Engineer: The target is a PqqD family protein from Gemmatimonadales: MNSDASLPVANPSVIFRELPEGGVIFSTVDEVYFGLNEVGARVWTLLPPVSRTFGEVVAALRAAYPDVDAEVIRTDVAELLAELERHGLLIGAGVPAAASAAREPQPR

The starting binder is a nanobody, numbered sequentially along its chain: QVQLQESGGGLVQAGGSLRLSCAVSGISILLADMYWYRQAPGKQRELVAIITGSGKTNYADSAKGRFTISRDNTKNTVYLQMDNLKPEDTAVYYCNALRGLRMYWGQGTQVTVSS

In silico complex, binder last:
Amino acid sequence: MNSDASLPVANPSVIFRELPEGGVIFSTVDEVYFGLNEVGARVWTLLPPVSRTFGEVVAALRAAYPDVDAEVIRTDVAELLAELERHGLLIGAGVPAAASAAREPQPR
Amino acid sequence: QVQLQESGGGLVQAGGSLRLSCAVSGISILLADMYWYRQAPGKQRELVAIITGSGKTNYADSAKGRFTISRDNTKNTVYLQMDNLKPEDTAVYYCNALRGLRMYWGQGTQVTVSS
Repeated sequence: MNSDASLPVANPSVIFRELPEGGVIFSTVDEVYFGLNEVGARVWTLLPPVSRTFGEVVAALRAAYPDVDAEVIRTDVAELLAELERHGLLIGAGVPAAASAAREPQPR
Repeated sequence: QVQLQESGGGLVQAGGSLRLSCAVSGISILLADMYWYRQAPGKQRELVAIITGSGKTNYADSAKGRFTISRDNTKNTVYLQMDNLKPEDTAVYYCNALRGLRMYWGQGTQVTVSS
């Protein structure tokens, strides 16, 4: 992922609770809980408006985990963001969740 | 791809000690929360110990004072030192990793404690 890439934002329909050893996300739409590990919870707290770009999140994690190679951190963050987005926990700024409908093949 | 490989199980007399190892590939243990679970025959799998990416540890009541979770960052390996073993510690011991939202499991290693 490009370091200048804009971050997705937390879905406003989820509730995040930080815990001493990680975090929990509750999706009010799906009525399910997701557990985040310690690194995942830190990434969540760094989402917009705290950070604007992928590179800013990576820089914060490099400071927090100085013994981990930067490329390992970048790969981990990118995969986590993709997984959070796949579960509907992140969205693009200003894009409301389309109801349950899939995107139409062509615009009207 | 992510792999977790346990080793160090075996047969030991009550009061003895074992050290289990979990060699991890495909992820850094510094970016994962690492767990030991165990499952005795006919019982539910239960948590034994946790070590987070930052090194924080926690233990089930049954393990406190007898078991120690640790890691070696240069080997990307997590350990469970088990002391003063009892027959009720007999189980398959599993290593587990939580990376972000995703869990990975090892195949397990048998620990058998004879009286």

Analyst: All structures and binding outcomes here are computed predictions, not measurements.

Engineer: Binder L30 rests on target V68, and binder R102 forms a salt bridge with target E83. How do L30->I and R102->W together change binding?

Analyst: They sharply erode predicted binding, leaving no reliable pose. Losing the charge pair may matter, but either mutation could be responsible.

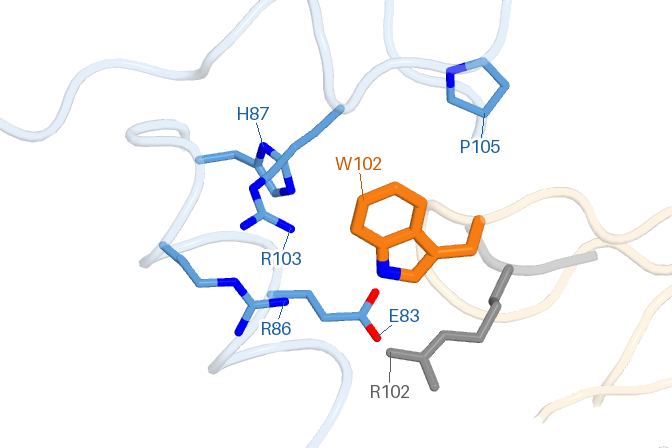
R102->W near target E83, R86 and H87, with the old side chain gray, the new one orange and target residues blue. In every panel, a dashed line is a polar contact in that particular model; the text follows the consensus of the predictions, so the two can differ.

Engineer: Binder A32 grazes target N37, while L101 lies against target E83 and L84. Do A32->Y and L101->M improve on the parent, still the starting design?

Analyst: No, they are a large predicted step backward. The model cannot place this variant confidently; tyrosine may be too bulky, though its effect isn't isolated.

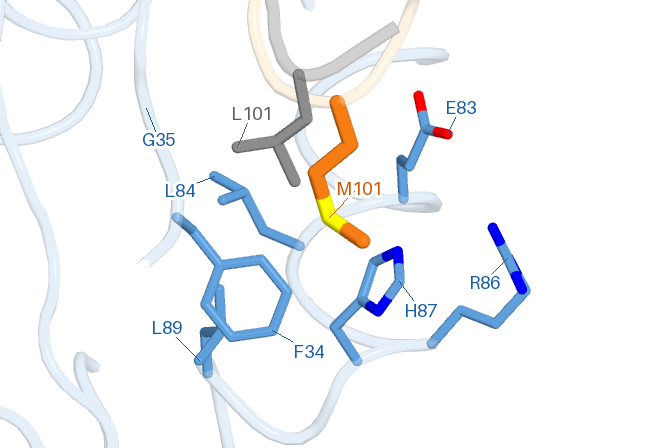
L101->M overlaid on the parent's pose, near target F34, E83 and L84.

Engineer: Binder L31 nestles among target V39, Y65, V68, V72, I73 and D76, its backbone hydrogen-bonding to N37. Would L31->E strengthen binding?

Analyst: No, predicted binding weakens greatly, with no dependable pose. Glutamate probably fares badly in a mostly hydrophobic pocket beside an aspartate.

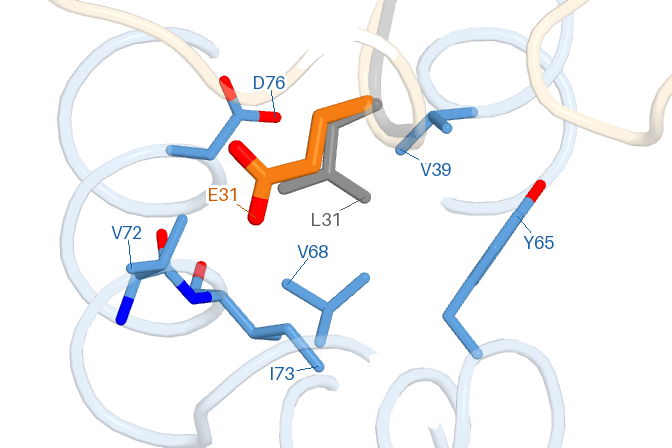
L31->E overlaid on the parent's pose, among target V39, Y65, I73 and D76.

Engineer: Binder L98 contacts target N37, including through a backbone hydrogen bond, and R99 pairs with target D76 and E79. What follows from L98->T with R99->L?

Analyst: Predicted binding becomes much weaker, and the pose is uncertain. Leucine cannot form those salt bridges, a plausible cause, although threonine may contribute.

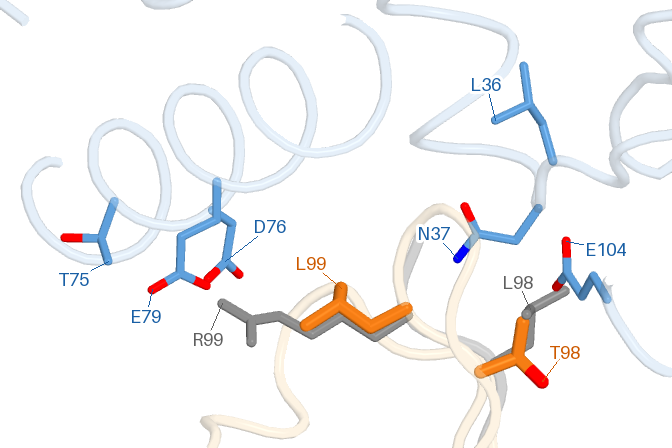
L98->T and R99->L near target N37, D76 and E79.

Engineer: Binder G53, in CDR2, only brushes target E38. What does G53->A do?

Analyst: It boosts predicted binding and becomes the parent. Alanine lightly touches target E38, V39 and Y65, so its methyl may fill a small gap or steady the loop.

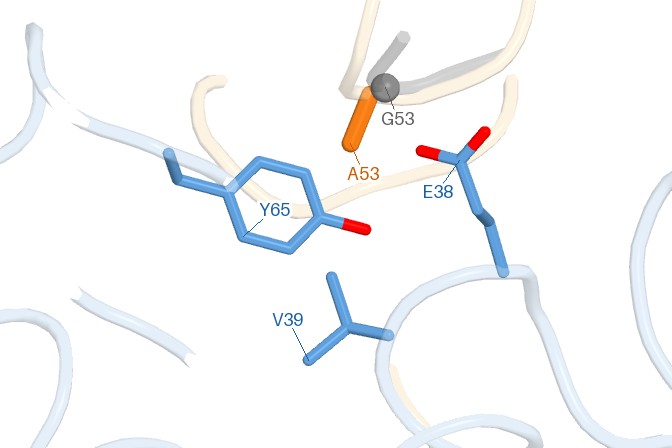
G53->A beside target E38, V39 and Y65.

Engineer: With binder L31 in the hydrophobic pocket and L98 against target N37, is L31->F plus L98->S an improvement?

Analyst: No, it is predicted to be far worse. Phenylalanine reaches target L61 but loses V68, V72 and I73, while serine gives up the backbone bond to N37. Either a poorly fitting ring or that lost bond could explain it.

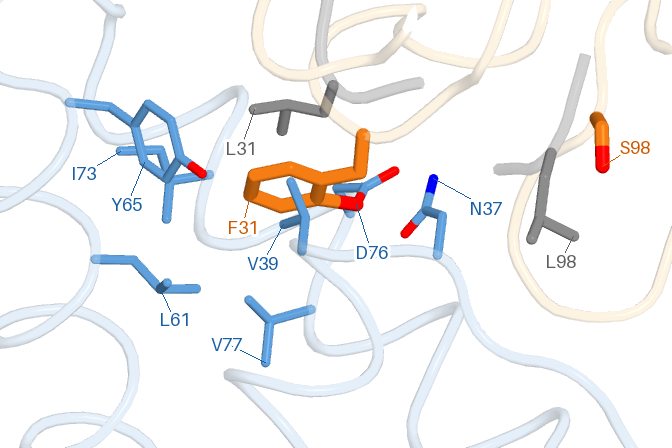
L31->F and L98->S near target N37, V39, L61 and Y65.

Engineer: Binder D33 hydrogen-bonds to target E38's backbone, close to its negative charge. Binder T52 touches target E21 and hydrogen-bonds to E38. Would D33->N with T52->V bind more strongly?

Analyst: Yes, predicted binding strengthens, and this becomes the parent. Asparagine bonds to the backbones of both glutamates, and valine packs against both residues. Relief of charge repulsion is a likely reason, but the mutations share the credit.

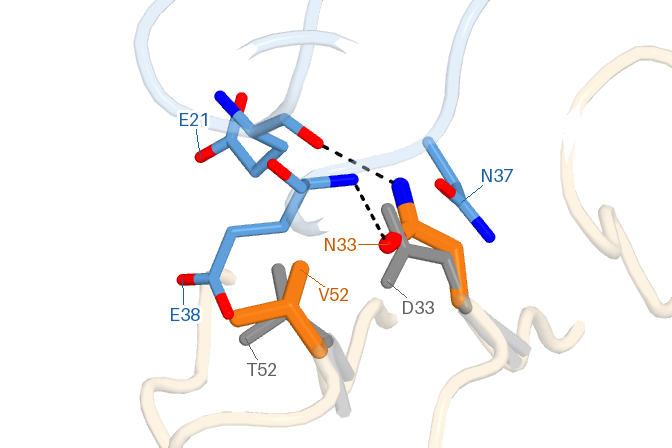
D33->N and T52->V beside target E21, N37 and E38.

Engineer: Binder L98 now lies against target L36 and N37, and R99 still bridges target D76 and E79. What is the consequence of L98->A with R99->K?

Analyst: Predicted binding becomes weaker. Alanine keeps the backbone bond but loses the packing, and lysine pairs only with D76. Both losses could contribute.

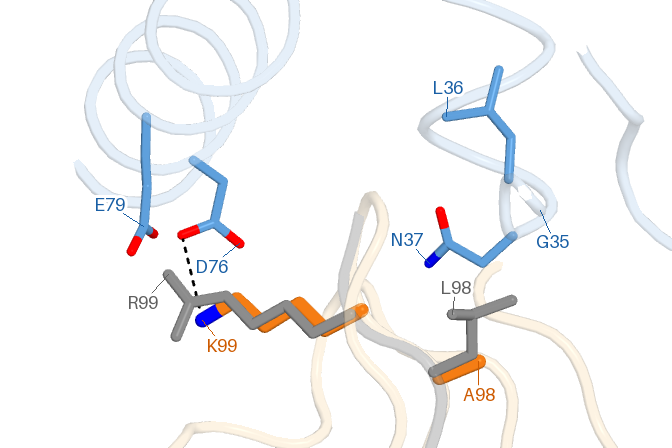
L98->A and R99->K near target L36, N37, D76 and E79.

Engineer: How do A32->L and L98->M change binding, given binder A32's faint contact with target N37 and L98's packing on target L36 and N37?

Analyst: They badly erode predicted binding, and no trustworthy pose emerges. Crowding near N37 is possible, but there are no contacts to confirm it.

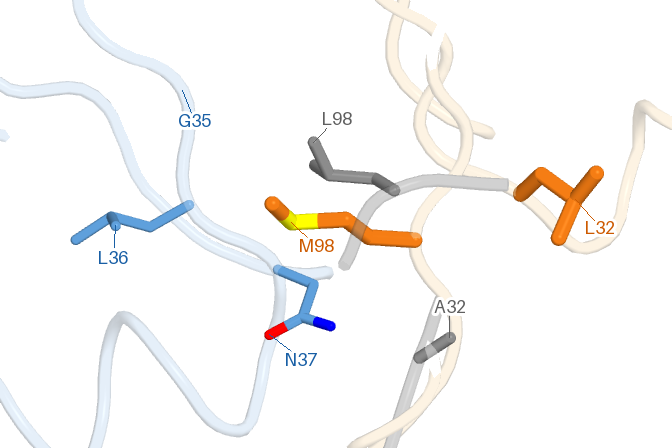
A32->L and L98->M near target G35, L36 and N37.

Engineer: Binder L31 fills its pocket, and I50 leans on target E21. Does L31->I with I50->N beat the parent?

Analyst: No, the prediction is roughly equal, so the parent stays. Isoleucine retains target V68, V72 and D76 but loses V39, Y65 and I73; asparagine hydrogen-bonds to E21. The pocket seems to tolerate another aliphatic residue, though the new bond may offset a cost.

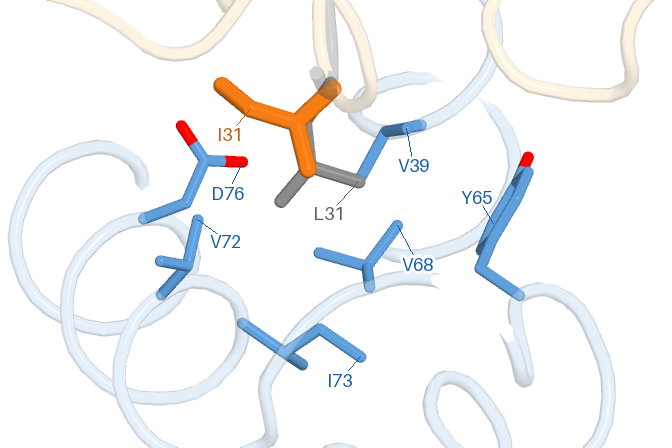
L31->I among target V39, Y65, V68, V72, I73 and D76.

Engineer: Binder N33 bonds to the backbones of target E21 and E38 and touches N37. Would N33->Y strengthen binding?

Analyst: No, it is expected to weaken severely, with no credible pose. A large ring probably cannot fit where the small amide makes those bonds.

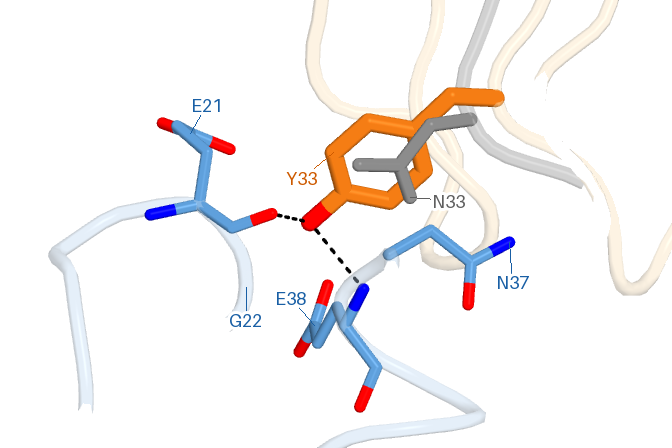
N33->Y near target E21, N37 and E38.

Engineer: Binder L30 now just skims target V68 and V72, while L101 sits against target F34, L36, E83 and L84. What comes of L30->G with L101->I?

Analyst: Predicted binding becomes stronger, making this the parent. Isoleucine keeps those neighbours and adds target H87, while glycine only grazes V68. Better packing or a freer CDR1 could be responsible.

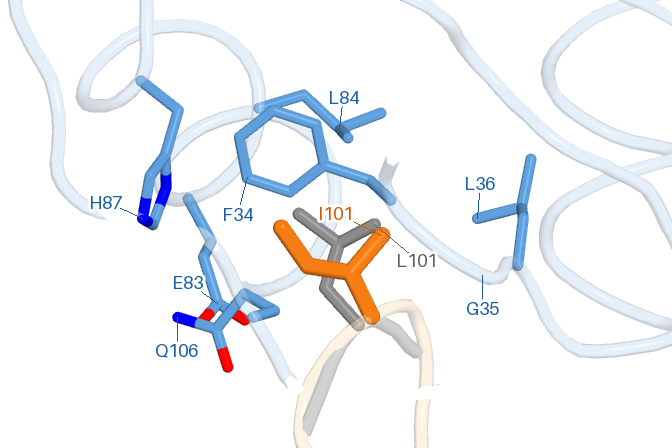
L101->I among target F34, L36, E83, L84 and H87.

Engineer: Binder V52 rests against target E21 and E38. How does V52->Y affect binding?

Analyst: It greatly erodes predicted binding. Tyrosine touches only E21, and binder I50 and N58 lose their contacts with that glutamate, suggesting the ring disturbs the fit of CDR2.

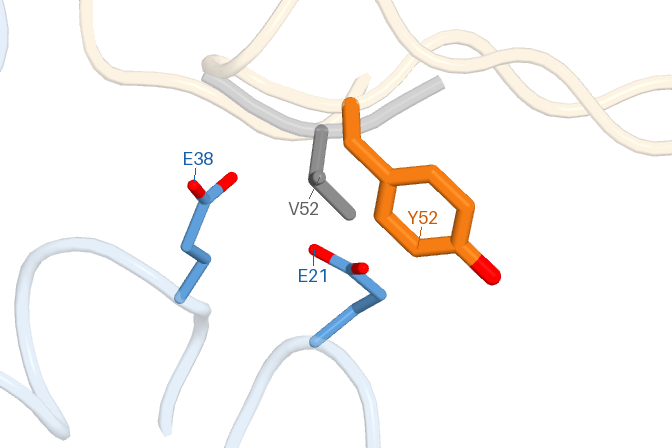
V52->Y beside target E21 and E38.

Engineer: Binder L98 covers target L36 and N37, and R102 pairs with target E83. Is L98->I with R102->Q an improvement?

Analyst: No, it is a major predicted setback. Isoleucine loses L36, glutamine scarcely reaches E83, and binder I101 slips off target F34 and H87. Together they seem to loosen CDR3's hold.

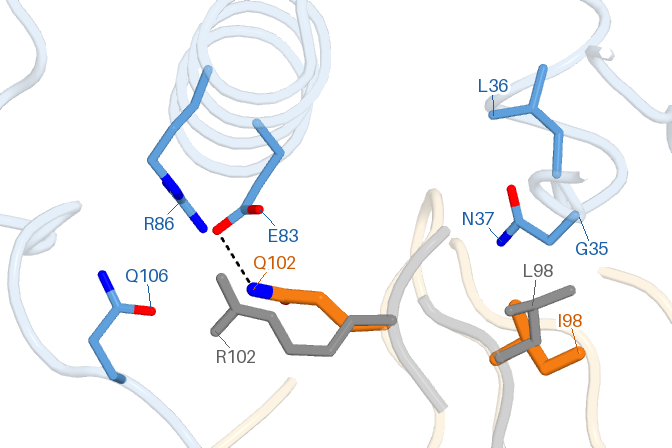
L98->I and R102->Q near target L36, N37 and E83.

Engineer: Binder A32 sits at the edge of target N37, and A53 now packs against target Y65. Would A32->Q with A53->F bind more strongly?

Analyst: No, much more weakly in the prediction. Glutamine hydrogen-bonds to target D76 and phenylalanine contacts V39 and Y65, but binder L31 loses Y65. The added bulk may displace that leucine, though the contacts don't clearly explain so large a drop.

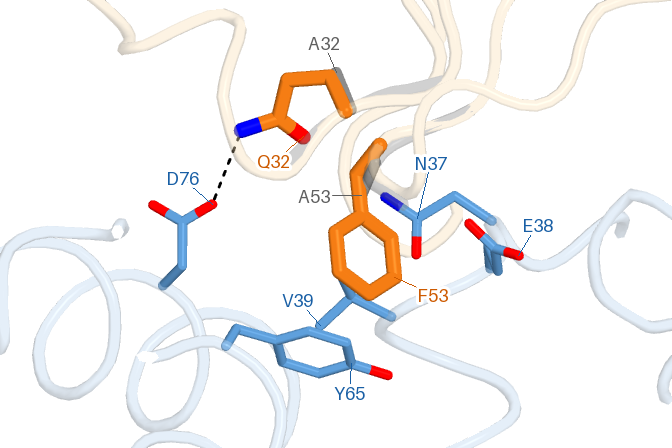
A32->Q and A53->F near target V39, Y65 and D76.

Engineer: Binder R99 bridges target D76 and E79, whereas M103 has no lasting target contact. What results from R99->K with M103->Q?

Analyst: Predicted binding is essentially unchanged, and the parent stays. Lysine keeps both salt bridges, and glutamine makes no stable contact. Positive charge seems to be what counts at 99, hinting that L98->A caused the earlier decline alongside lysine.

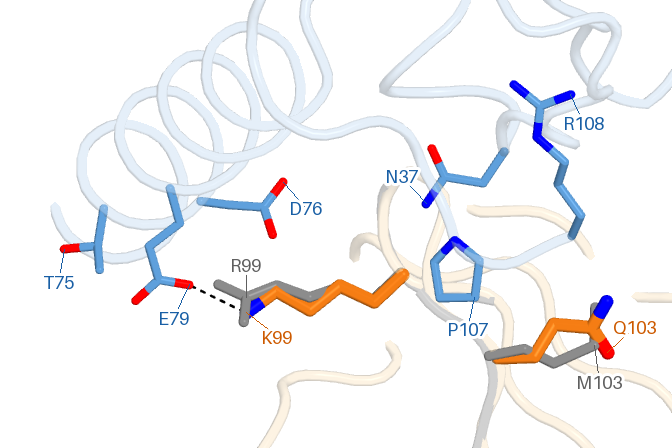
R99->K and M103->Q, with target D76 and E79.

Engineer: Binder R99 pairs with target D76 and E79, and R102 with target E83, near the positive R86. How do R99->F and R102->Y change binding?

Analyst: They steeply erode predicted binding. Phenylalanine rests on D76 and tyrosine hydrogen-bonds to target E83, R86 and H87, but these contacts apparently cannot replace the salt bridges.

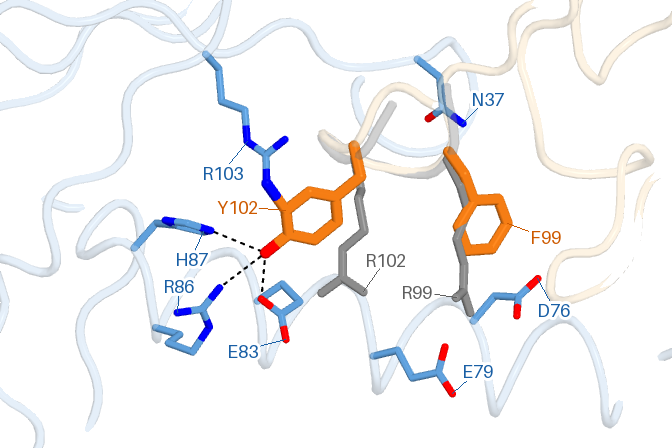
R99->F and R102->Y near target D76, E79, E83, R86 and H87.

Engineer: Which design is best overall?

Analyst: The one carrying L30->G, D33->N, T52->V, G53->A and L101->I. It is predicted to bind far better than the start, with a confidently modelled interface.

Its sequence is: QVQLQESGGGLVQAGGSLRLSCAVSGISIGLANMYWYRQAPGKQRELVAIIVASGKTNYADSAKGRFTISRDNTKNTVYLQMDNLKPEDTAVYYCNALRGIRMYWGQGTQVTVSS

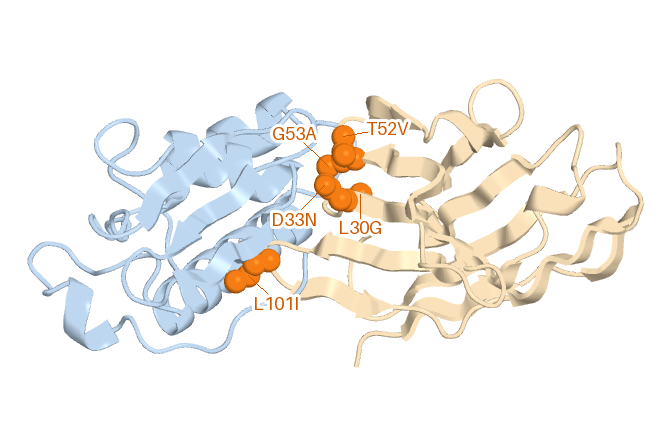
The final complex, with the target pale blue, the binder pale orange and the mutated side chains as orange spheres.

Engineer: What does this target want from a binder?

Analyst: The predictions favor an aliphatic residue at binder 31, such as leucine, in the pocket around target V39, Y65 and I73. They favor leucine at 98 against target L36 and N37, and isoleucine at 101 near target F34, L84 and H87. Backbone bonds from binder 31, 98 and 100 hold target N37.

The acidic helix suits arginine or lysine at binder 99, facing target D76 and E79, and arginine at 102, facing E83. Around target E21 and E38, compact neutral residues do well: binder N33, V52 and A53, with S54 and N58 supplying hydrogen bonds.

The predictions argue against negative charge at binder 31 and aromatic rings at 33 or 52. Enlarging A32, replacing L98 and removing the charge at 99 or 102 also accompany losses, though always alongside a second mutation, so those cautions are less certain.